The target was a pyridoxamine 5'-phosphate oxidase family protein from Halobacteria.

Target sequence: MRLEVVPSATAGDNPRPYFLSSPILRIGMSQDIGVELEADEIESFLQEQGLGVLGIAKEGEAYTIPIAFAYDGDSHRCFFRFVIGEESMKQSLVSETELASLTVYEWATPNQWKSVVIRGRIRQVPDADLAEAATLFSVVGEEATLEVFNEPLSEYETVWYELDISEITGRGQFVGSRESVV

Starting minibinder sequence: HELDVEKVLKKVFKFAEENGLNPILAIEKKKPKKAKVEAKVLKKRGKYVLQLKAKSDEGEVQYVVFVKSKELIEELVNVLKKEGVKVEVEN

Backbone model:
Amino acid sequence: MRLEVVPSATAGDNPRPYFLSSPILRIGMSQDIGVELEADEIESFLQEQGLGVLGIAKEGEAYTIPIAFAYDGDSHRCFFRFVIGEESMKQSLVSETELASLTVYEWATPNQWKSVVIRGRIRQVPDADLAEAATLFSVVGEEATLEVFNEPLSEYETVWYELDISEITGRGQFVGSRESVV
Amino acid sequence: HELDVEKVLKKVFKFAEENGLNPILAIEKKKPKKAKVEAKVLKKRGKYVLQLKAKSDEGEVQYVVFVKSKELIEELVNVLKKEGVKVEVEN
Repeated sequence: MRLEVVPSATAGDNPRPYFLSSPILRIGMSQDIGVELEADEIESFLQEQGLGVLGIAKEGEAYTIPIAFAYDGDSHRCFFRFVIGEESMKQSLVSETELASLTVYEWATPNQWKSVVIRGRIRQVPDADLAEAATLFSVVGEEATLEVFNEPLSEYETVWYELDISEITGRGQFVGSRESVV
Repeated sequence: HELDVEKVLKKVFKFAEENGLNPILAIEKKKPKKAKVEAKVLKKRGKYVLQLKAKSDEGEVQYVVFVKSKELIEELVNVLKKEGVKVEVEN
């Protein structure tokens, strides 16, 4: 059967199928260049990460923002700090966005990477949760400022936003996995 | 017992600047001049955090400070105690 014997390194197949190949070809080999992450792998990854890309949209116009975030698995949310100034296009777009996405990734090599996409509703953090949001953000955030501030921070308003997670998907490739193509 | 909020914050920010810390504003609902000021030290994900809350009928401000070491958090607590701030430690 040619399906197996064809070097399928770049077969252009849809996502990670378990190939219906001979049992021998499935043992110790994988045609996938990435695998689905388990829930605990996603959890660990998001707790260690503090930088991602927030996708927001208004009336078909997409806007993507590199942004610091804090993942809270207990409440199933991500928290963001928005620093609001005169040129606050980000807040205008976020306030009109109901559904947003957050992409978090880490790339060490072409054969060792993780990518998580989070989707959910975005809104301002309720007053009762502001201290928890800031606390989580403080322990995950070492980010250099992702924005340029022309004035002291006391001249800007801080607004906390949360992404109420409705869907998480994760993929990755690992060196040394028996399911890895190395 | 109410304290001068600006005086307390200046001490915290000076300590933070001297030690490479970054206080984060969590809440500001009209910054009070005088308020009851309280602090709480807690561990979150194995890291030390100081929460500083100043609240009165006039308003409320709250800051959060991540502190890398036990020695630094203890020094910050001493700074606050010298200013009359009640500090609660949570483990």

All structures and effects on binding were computed rather than measured, and reflect how a structure prediction model judged each interface.

## Variant 1: Leu42Val

The mutation Leu42Val, in the binder's second strand, raised computed binding and was carried forward. Leucine had only grazed the target's Thr135, and valine did the same, so the contacts did not explain the gain. Valine's general preference for strands may have contributed.

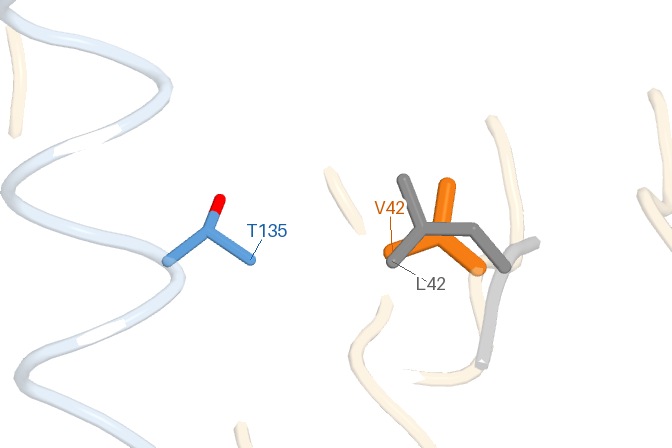
Leu42Val beside target Thr135, with the old side chain in gray, the new one in orange and the target's residues in blue. Each close-up shows one of several predicted models, with close polar atoms joined by dashes; the discussion ignores those that don't recur across predictions.

## Variant 2: Ile24Val

With Ile24Val in the binder's first strand, computed binding went down relative to the best design so far. Isoleucine had rested against the target's Ser138 and Trp160, whereas valine, one carbon smaller, reached only Trp160. Spanning the gap between the target's helix and strand appeared to matter.

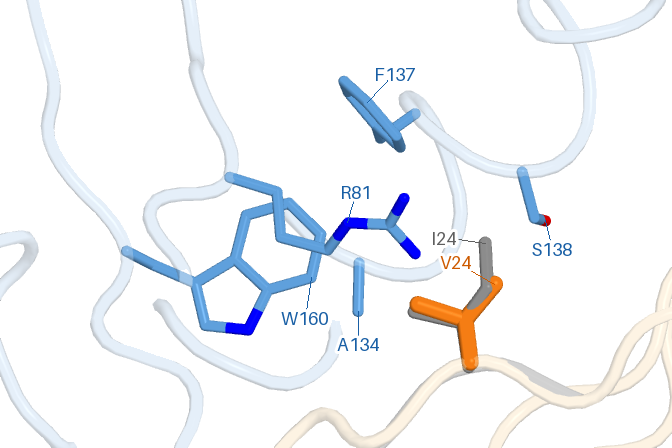
Ile24Val among target Phe137, Ser138 and Trp160.

## Variant 3: Lys47Met

Lys47Met, in the binder's third strand, lowered computed binding sharply. The lysine had lain against target Val139 and hydrogen-bonded to its backbone. Methionine's side chain cannot donate such a bond, but this explanation remained tentative because the variant could not be placed reliably on the target.

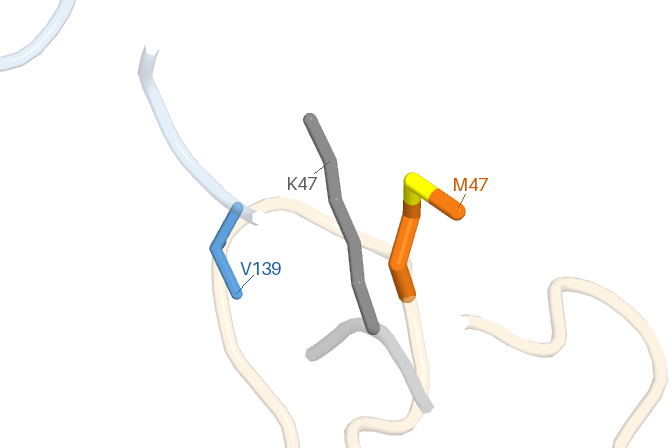
Lys47Met next to target Val139.

## Variant 4: Ile24Trp

Computed binding fell steeply with Ile24Trp in the binder's first strand. No dependable model of the complex emerged to show what replaced isoleucine's contacts with target Ser138 and Trp160. Taken with the valine result, this suggested a site suited to isoleucine's size and shape.

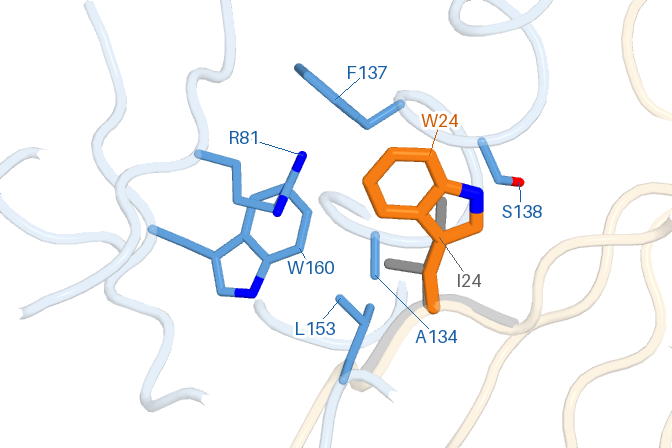
Ile24Trp with target Phe137, Ser138, Leu153 and Trp160.

## Variant 5: Phe66Ala

Phe66Ala, in the binder's fourth strand, increased computed binding and joined Val42 in the best design so far. Phenylalanine had touched target Ser138 and Val139, while alanine touched only Ser138. Binder Arg45 now met Val139 but lost its hydrogen bond to the target's Gln47 backbone, and binder Lys44 lost contact with target Leu136. Removing the ring may have let neighbouring side chains settle more comfortably around the target helix.

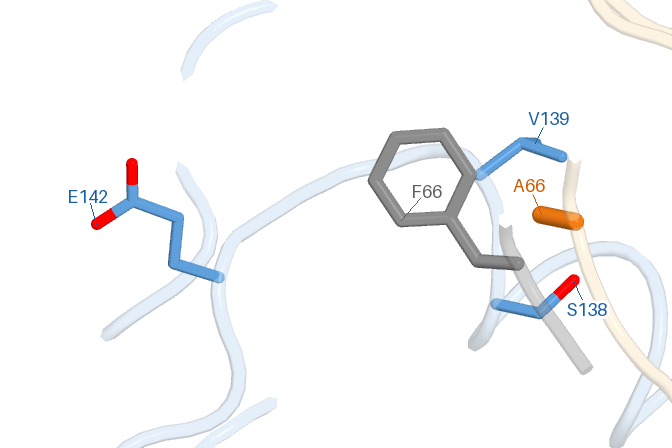
Phe66Ala near target Ser138, Val139 and Glu142.

## Variant 6: Arg45Phe

In the loop between the binder's second and third strands, Arg45Phe reduced computed binding. Phenylalanine preserved arginine's packing against target Leu136 and Val140, but not the contact with Val139 or the hydrogen bond to the Tyr71 backbone. The salt bridge from binder Lys44 to target Glu132 also disappeared. A nonpolar ring seemed a poor substitute for a flexible hydrogen-bond donor.

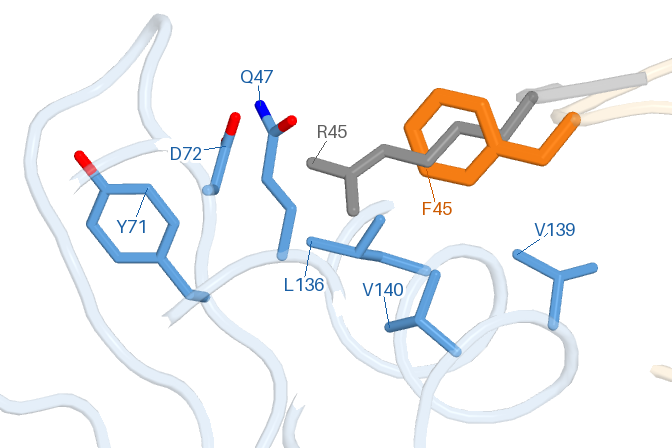
Arg45Phe with target Tyr71, Leu136, Val139 and Val140.

## Variant 7: Val64Gln

Computed binding declined with Val64Gln in the binder's fourth strand. Glutamine retained valine's contacts with target Ala134 and Thr135 and added a hydrogen bond to Thr135, so the contacts alone did not account for the decline. That bond may not have repaid the cost of taking a polar amide out of water.

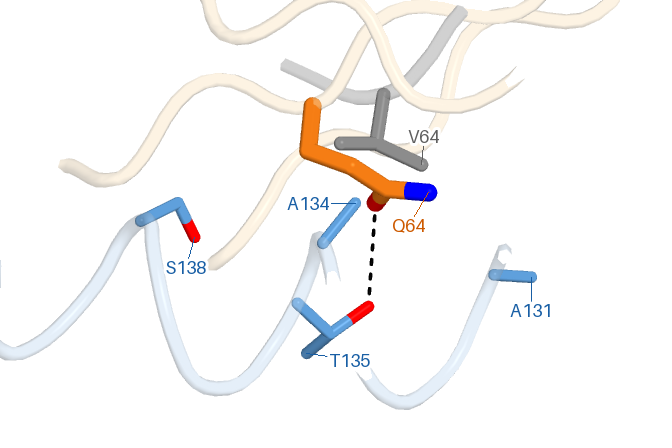
Val64Gln beside target Ala134 and Thr135.

## Variant 8: Leu25Arg and Ile27Lys

When Leu25Arg and Ile27Lys were made together in the binder's first strand, computed binding went up, and both were kept. Arg25 maintained the main-chain hydrogen bond to target Trp160 and added a bond to the backbone of target Tyr156. Lys27 lay against target Leu130, as isoleucine had, and also formed a salt bridge with target Asp127. Binder Lys44 regained contact with target Leu136. The long, basic side chains probably helped by adding polar interactions while preserving existing ones, although neither mutation could be credited alone.

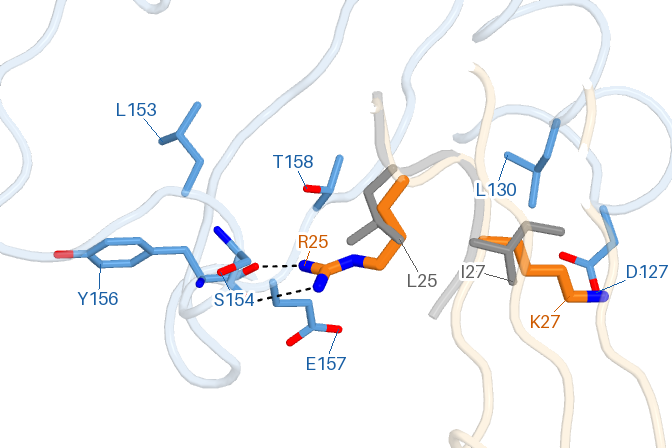
Leu25Arg and Ile27Lys with target Asp127, Leu130 and Tyr156.

## Variant 9: Ala26Leu

Ala26Leu, in the same binder strand, caused a large drop in computed binding. Leucine packed against target Ala134 and Trp160, but binder positions 25 and 26 both lost their backbone hydrogen bonds to Trp160. Binder Ile24 also parted from target Phe137, and binder Lys44 from target Glu132. New contacts from binder Phe13 and Arg25 to target residues 154 to 156 did not compensate. The larger side chain probably pushed the paired strands out of alignment.

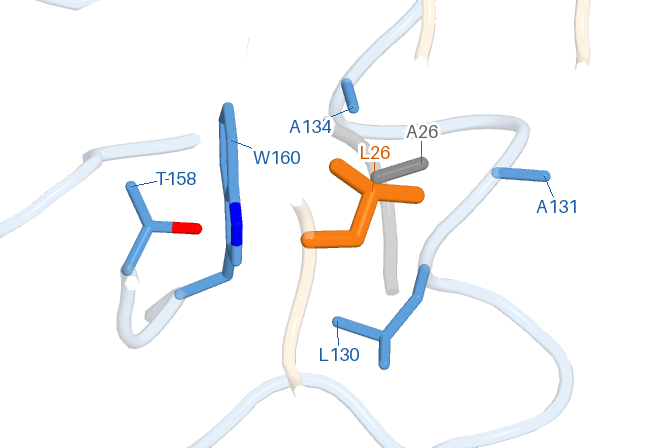
Ala26Leu among target Leu130, Ala134 and Trp160.

## Variant 10: Lys44Gly

Lys44Gly, in the binder's second strand, brought computed binding down. Lysine had formed a salt bridge with target Glu132 and stretched across Thr135, Leu136 and Val139 of the same helix. Glycine scarcely reached Val139. Lost packing, a more flexible strand or both could have been responsible.

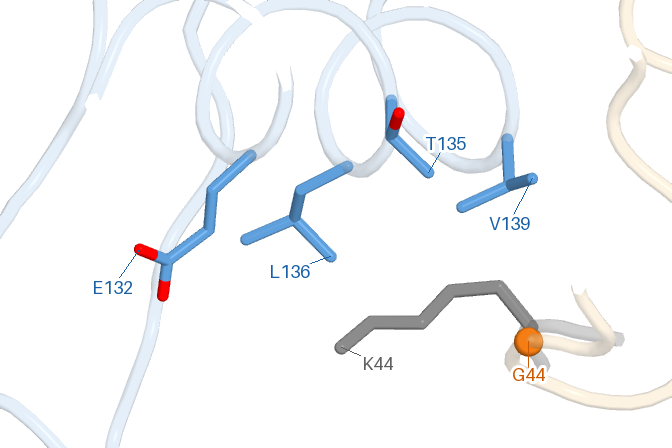
Lys44Gly opposite target Glu132, Thr135, Leu136 and Val139.

## Variant 11: Lys44Ala

Lys44Ala left computed binding about level with the best design so far and was not adopted. Alanine kept only the packing against target Val139, and binder Arg45 lost contact with target Leu136. The salt bridge therefore looked dispensable, and glycine's penalty more likely came from flexibility or from its weaker contact with Val139.

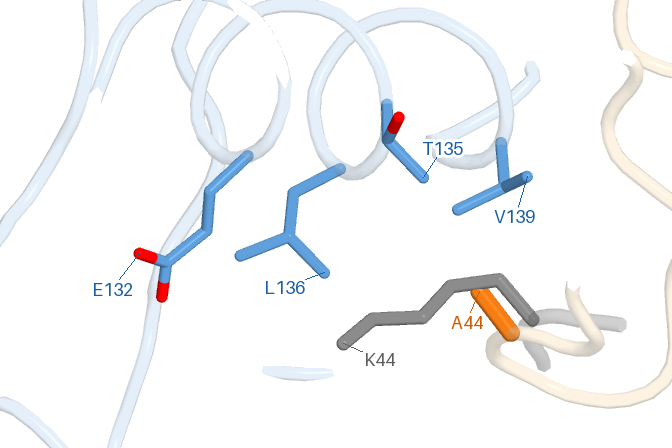
Lys44Ala opposite target Glu132, Thr135, Leu136 and Val139.

## Variant 12: Asn22Arg

Computed binding decreased with Asn22Arg, in the loop before the binder's first strand. Asparagine had only brushed target Glu143. Arginine placed its positive charge near target Arg81, making repulsion a likely cause.

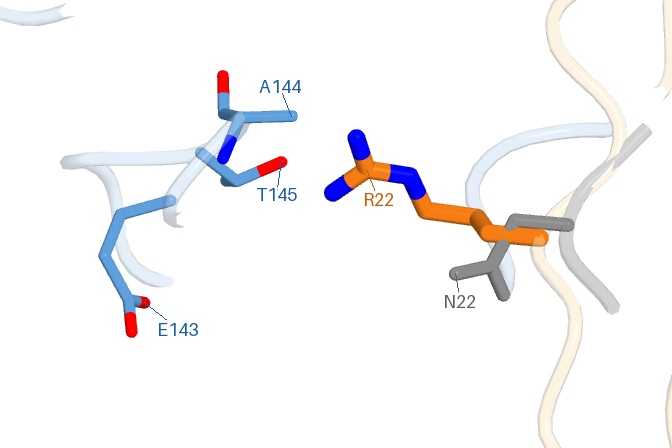
Asn22Arg near target Glu143, Ala144 and Thr145.

## Variant 13: Ile24Tyr and Val64Asn

Combining Ile24Tyr and Val64Asn, in the binder's first and fourth strands, sent computed binding far down. Ile24 had contacted target Phe137, Ser138 and Trp160, and Val64 had contacted target Ala134 and Thr135. The new complex was too uncertain to interpret. Both mutations put polar groups at packing positions, and tyrosine added bulk, but their effects could not be separated.

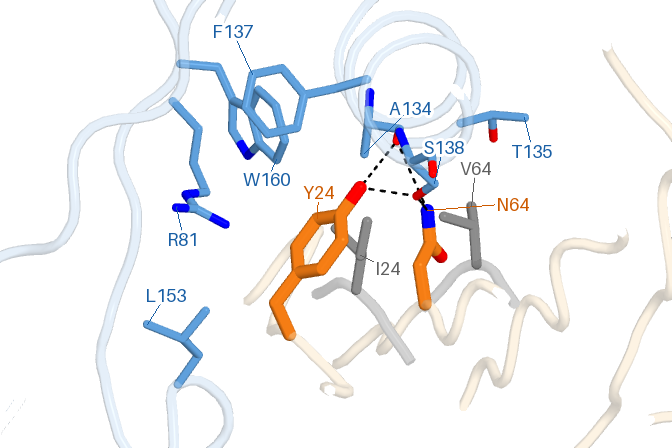
Ile24Tyr and Val64Asn with target Ala134, Thr135, Phe137, Ser138 and Trp160.

## Variant 14: Val79Tyr

Val79Tyr, in the binder's second helix, made little difference to computed binding and was not retained. Neither residue touched the target consistently. The salt bridge between binder Lys44 and target Glu132 was lost, again suggesting that it contributed little.

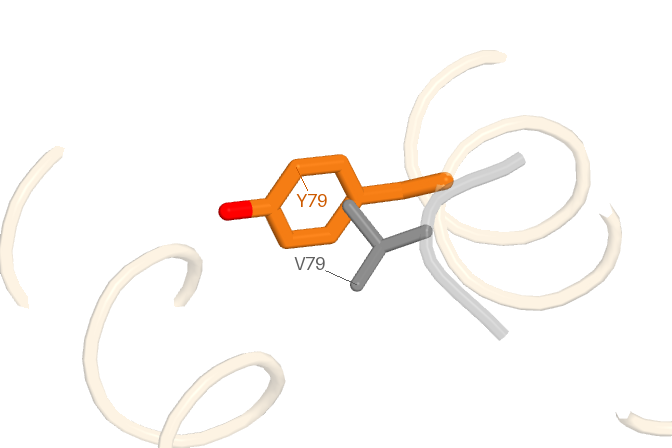
Val79Tyr, with no target residue near enough to be drawn.

## Variant 15: Arg25Val and Ala26Ile

Together, Arg25Val and Ala26Ile in the binder's first strand lowered computed binding. Val25 traded the hydrogen bond to target Tyr156 for contact with target Thr158, while Ile26 gained packing against target Leu130, Ala131 and Ala134. The backbone bonds to target Trp160 survived, but binder Val64 lost contact with target Thr135. The missing hydrogen bond or crowding at position 26 may have outweighed the extra packing.

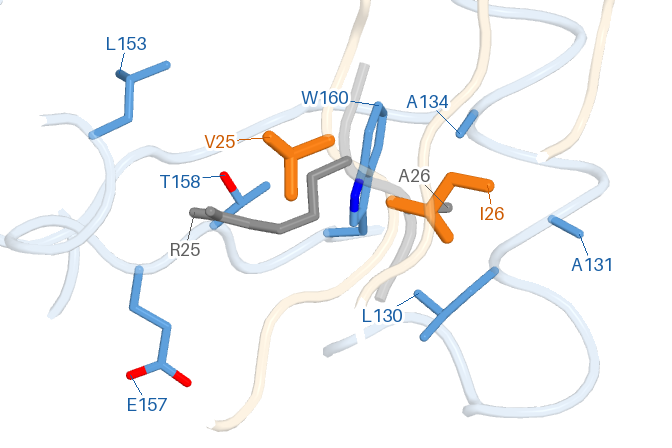
Arg25Val and Ala26Ile with target Leu130, Ala131, Ala134, Thr158 and Trp160.

## Variant 16: Arg45Val and Ala66Ser

With Arg45Val in the binder's loop and Ala66Ser in its fourth strand, computed binding dropped sharply. Arginine had hydrogen-bonded to the backbones of target Gln47 and Tyr71 and packed against the target's Gln47, Leu136 and Val139. Valine made no lasting contact, and binder Lys44 also lost Leu136. Serine touched target Ser138 as alanine had. The contact changes centred on the loop, but a cost from serine could not be excluded.

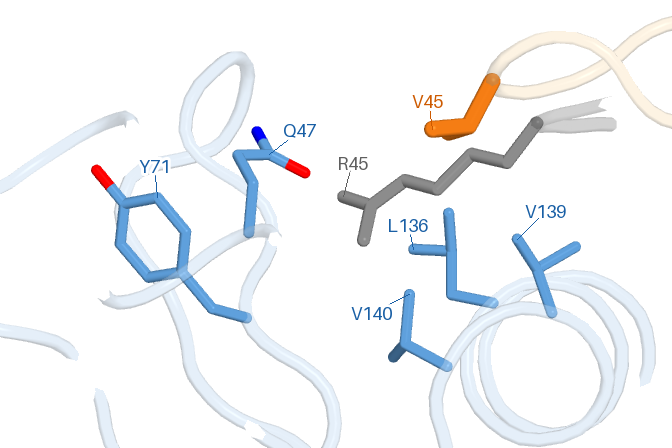
Arg45Val with target Gln47, Tyr71, Leu136, Val139 and Val140.

## The final design and the target's preferences

The best design overall was variant 8, which carried Leu25Arg, Ile27Lys, Leu42Val and Phe66Ala. Its computed binding was far above that of the start, and its interface was predicted with confidence.

Final sequence: HELDVEKVLKKVFKFAEENGLNPIRAKEKKKPKKAKVEAKVVKKRGKYVLQLKAKSDEGEVQYVVAVKSKELIEELVNVLKKEGVKVEVEN

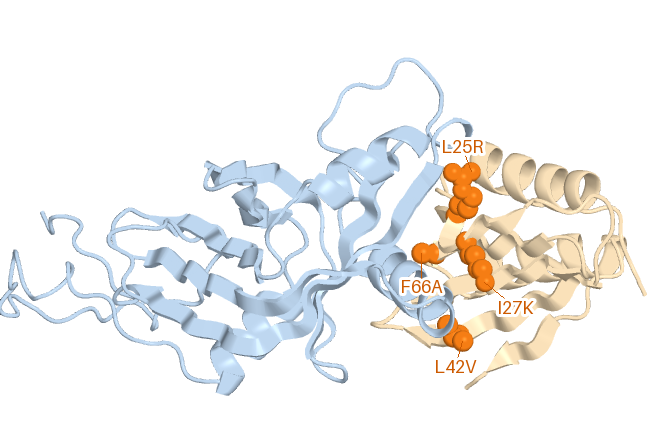
The final complex, with the target in pale blue, the binder in pale orange and the side chains that differ from the start as orange spheres.

The predictions favored a binder whose first strand paired with target Trp160 through the backbone of positions 25 and 26. On that strand they preferred isoleucine at 24, a small alanine at 26 and, tested as a pair, long basic side chains at 25 and 27 reaching target Tyr156 and Asp127. Against the target helix they favored compact nonpolar residues at binder positions 64 and 66, with arginine at 45 to bond to the target backbone and lysine at 47 beside target Val139. Binder position 44 accepted lysine or alanine, and valine was preferred to leucine at 42. Binder Val49 and Gln51 contacted target Thr135 but were never varied.

On the binder, the predictions disfavored shortened or aromatic side chains at 24, bulk at 26, amides at 64, glycine at 44, nonpolar replacements at 45 or 47, and a positive charge at 22 near the target's Arg81.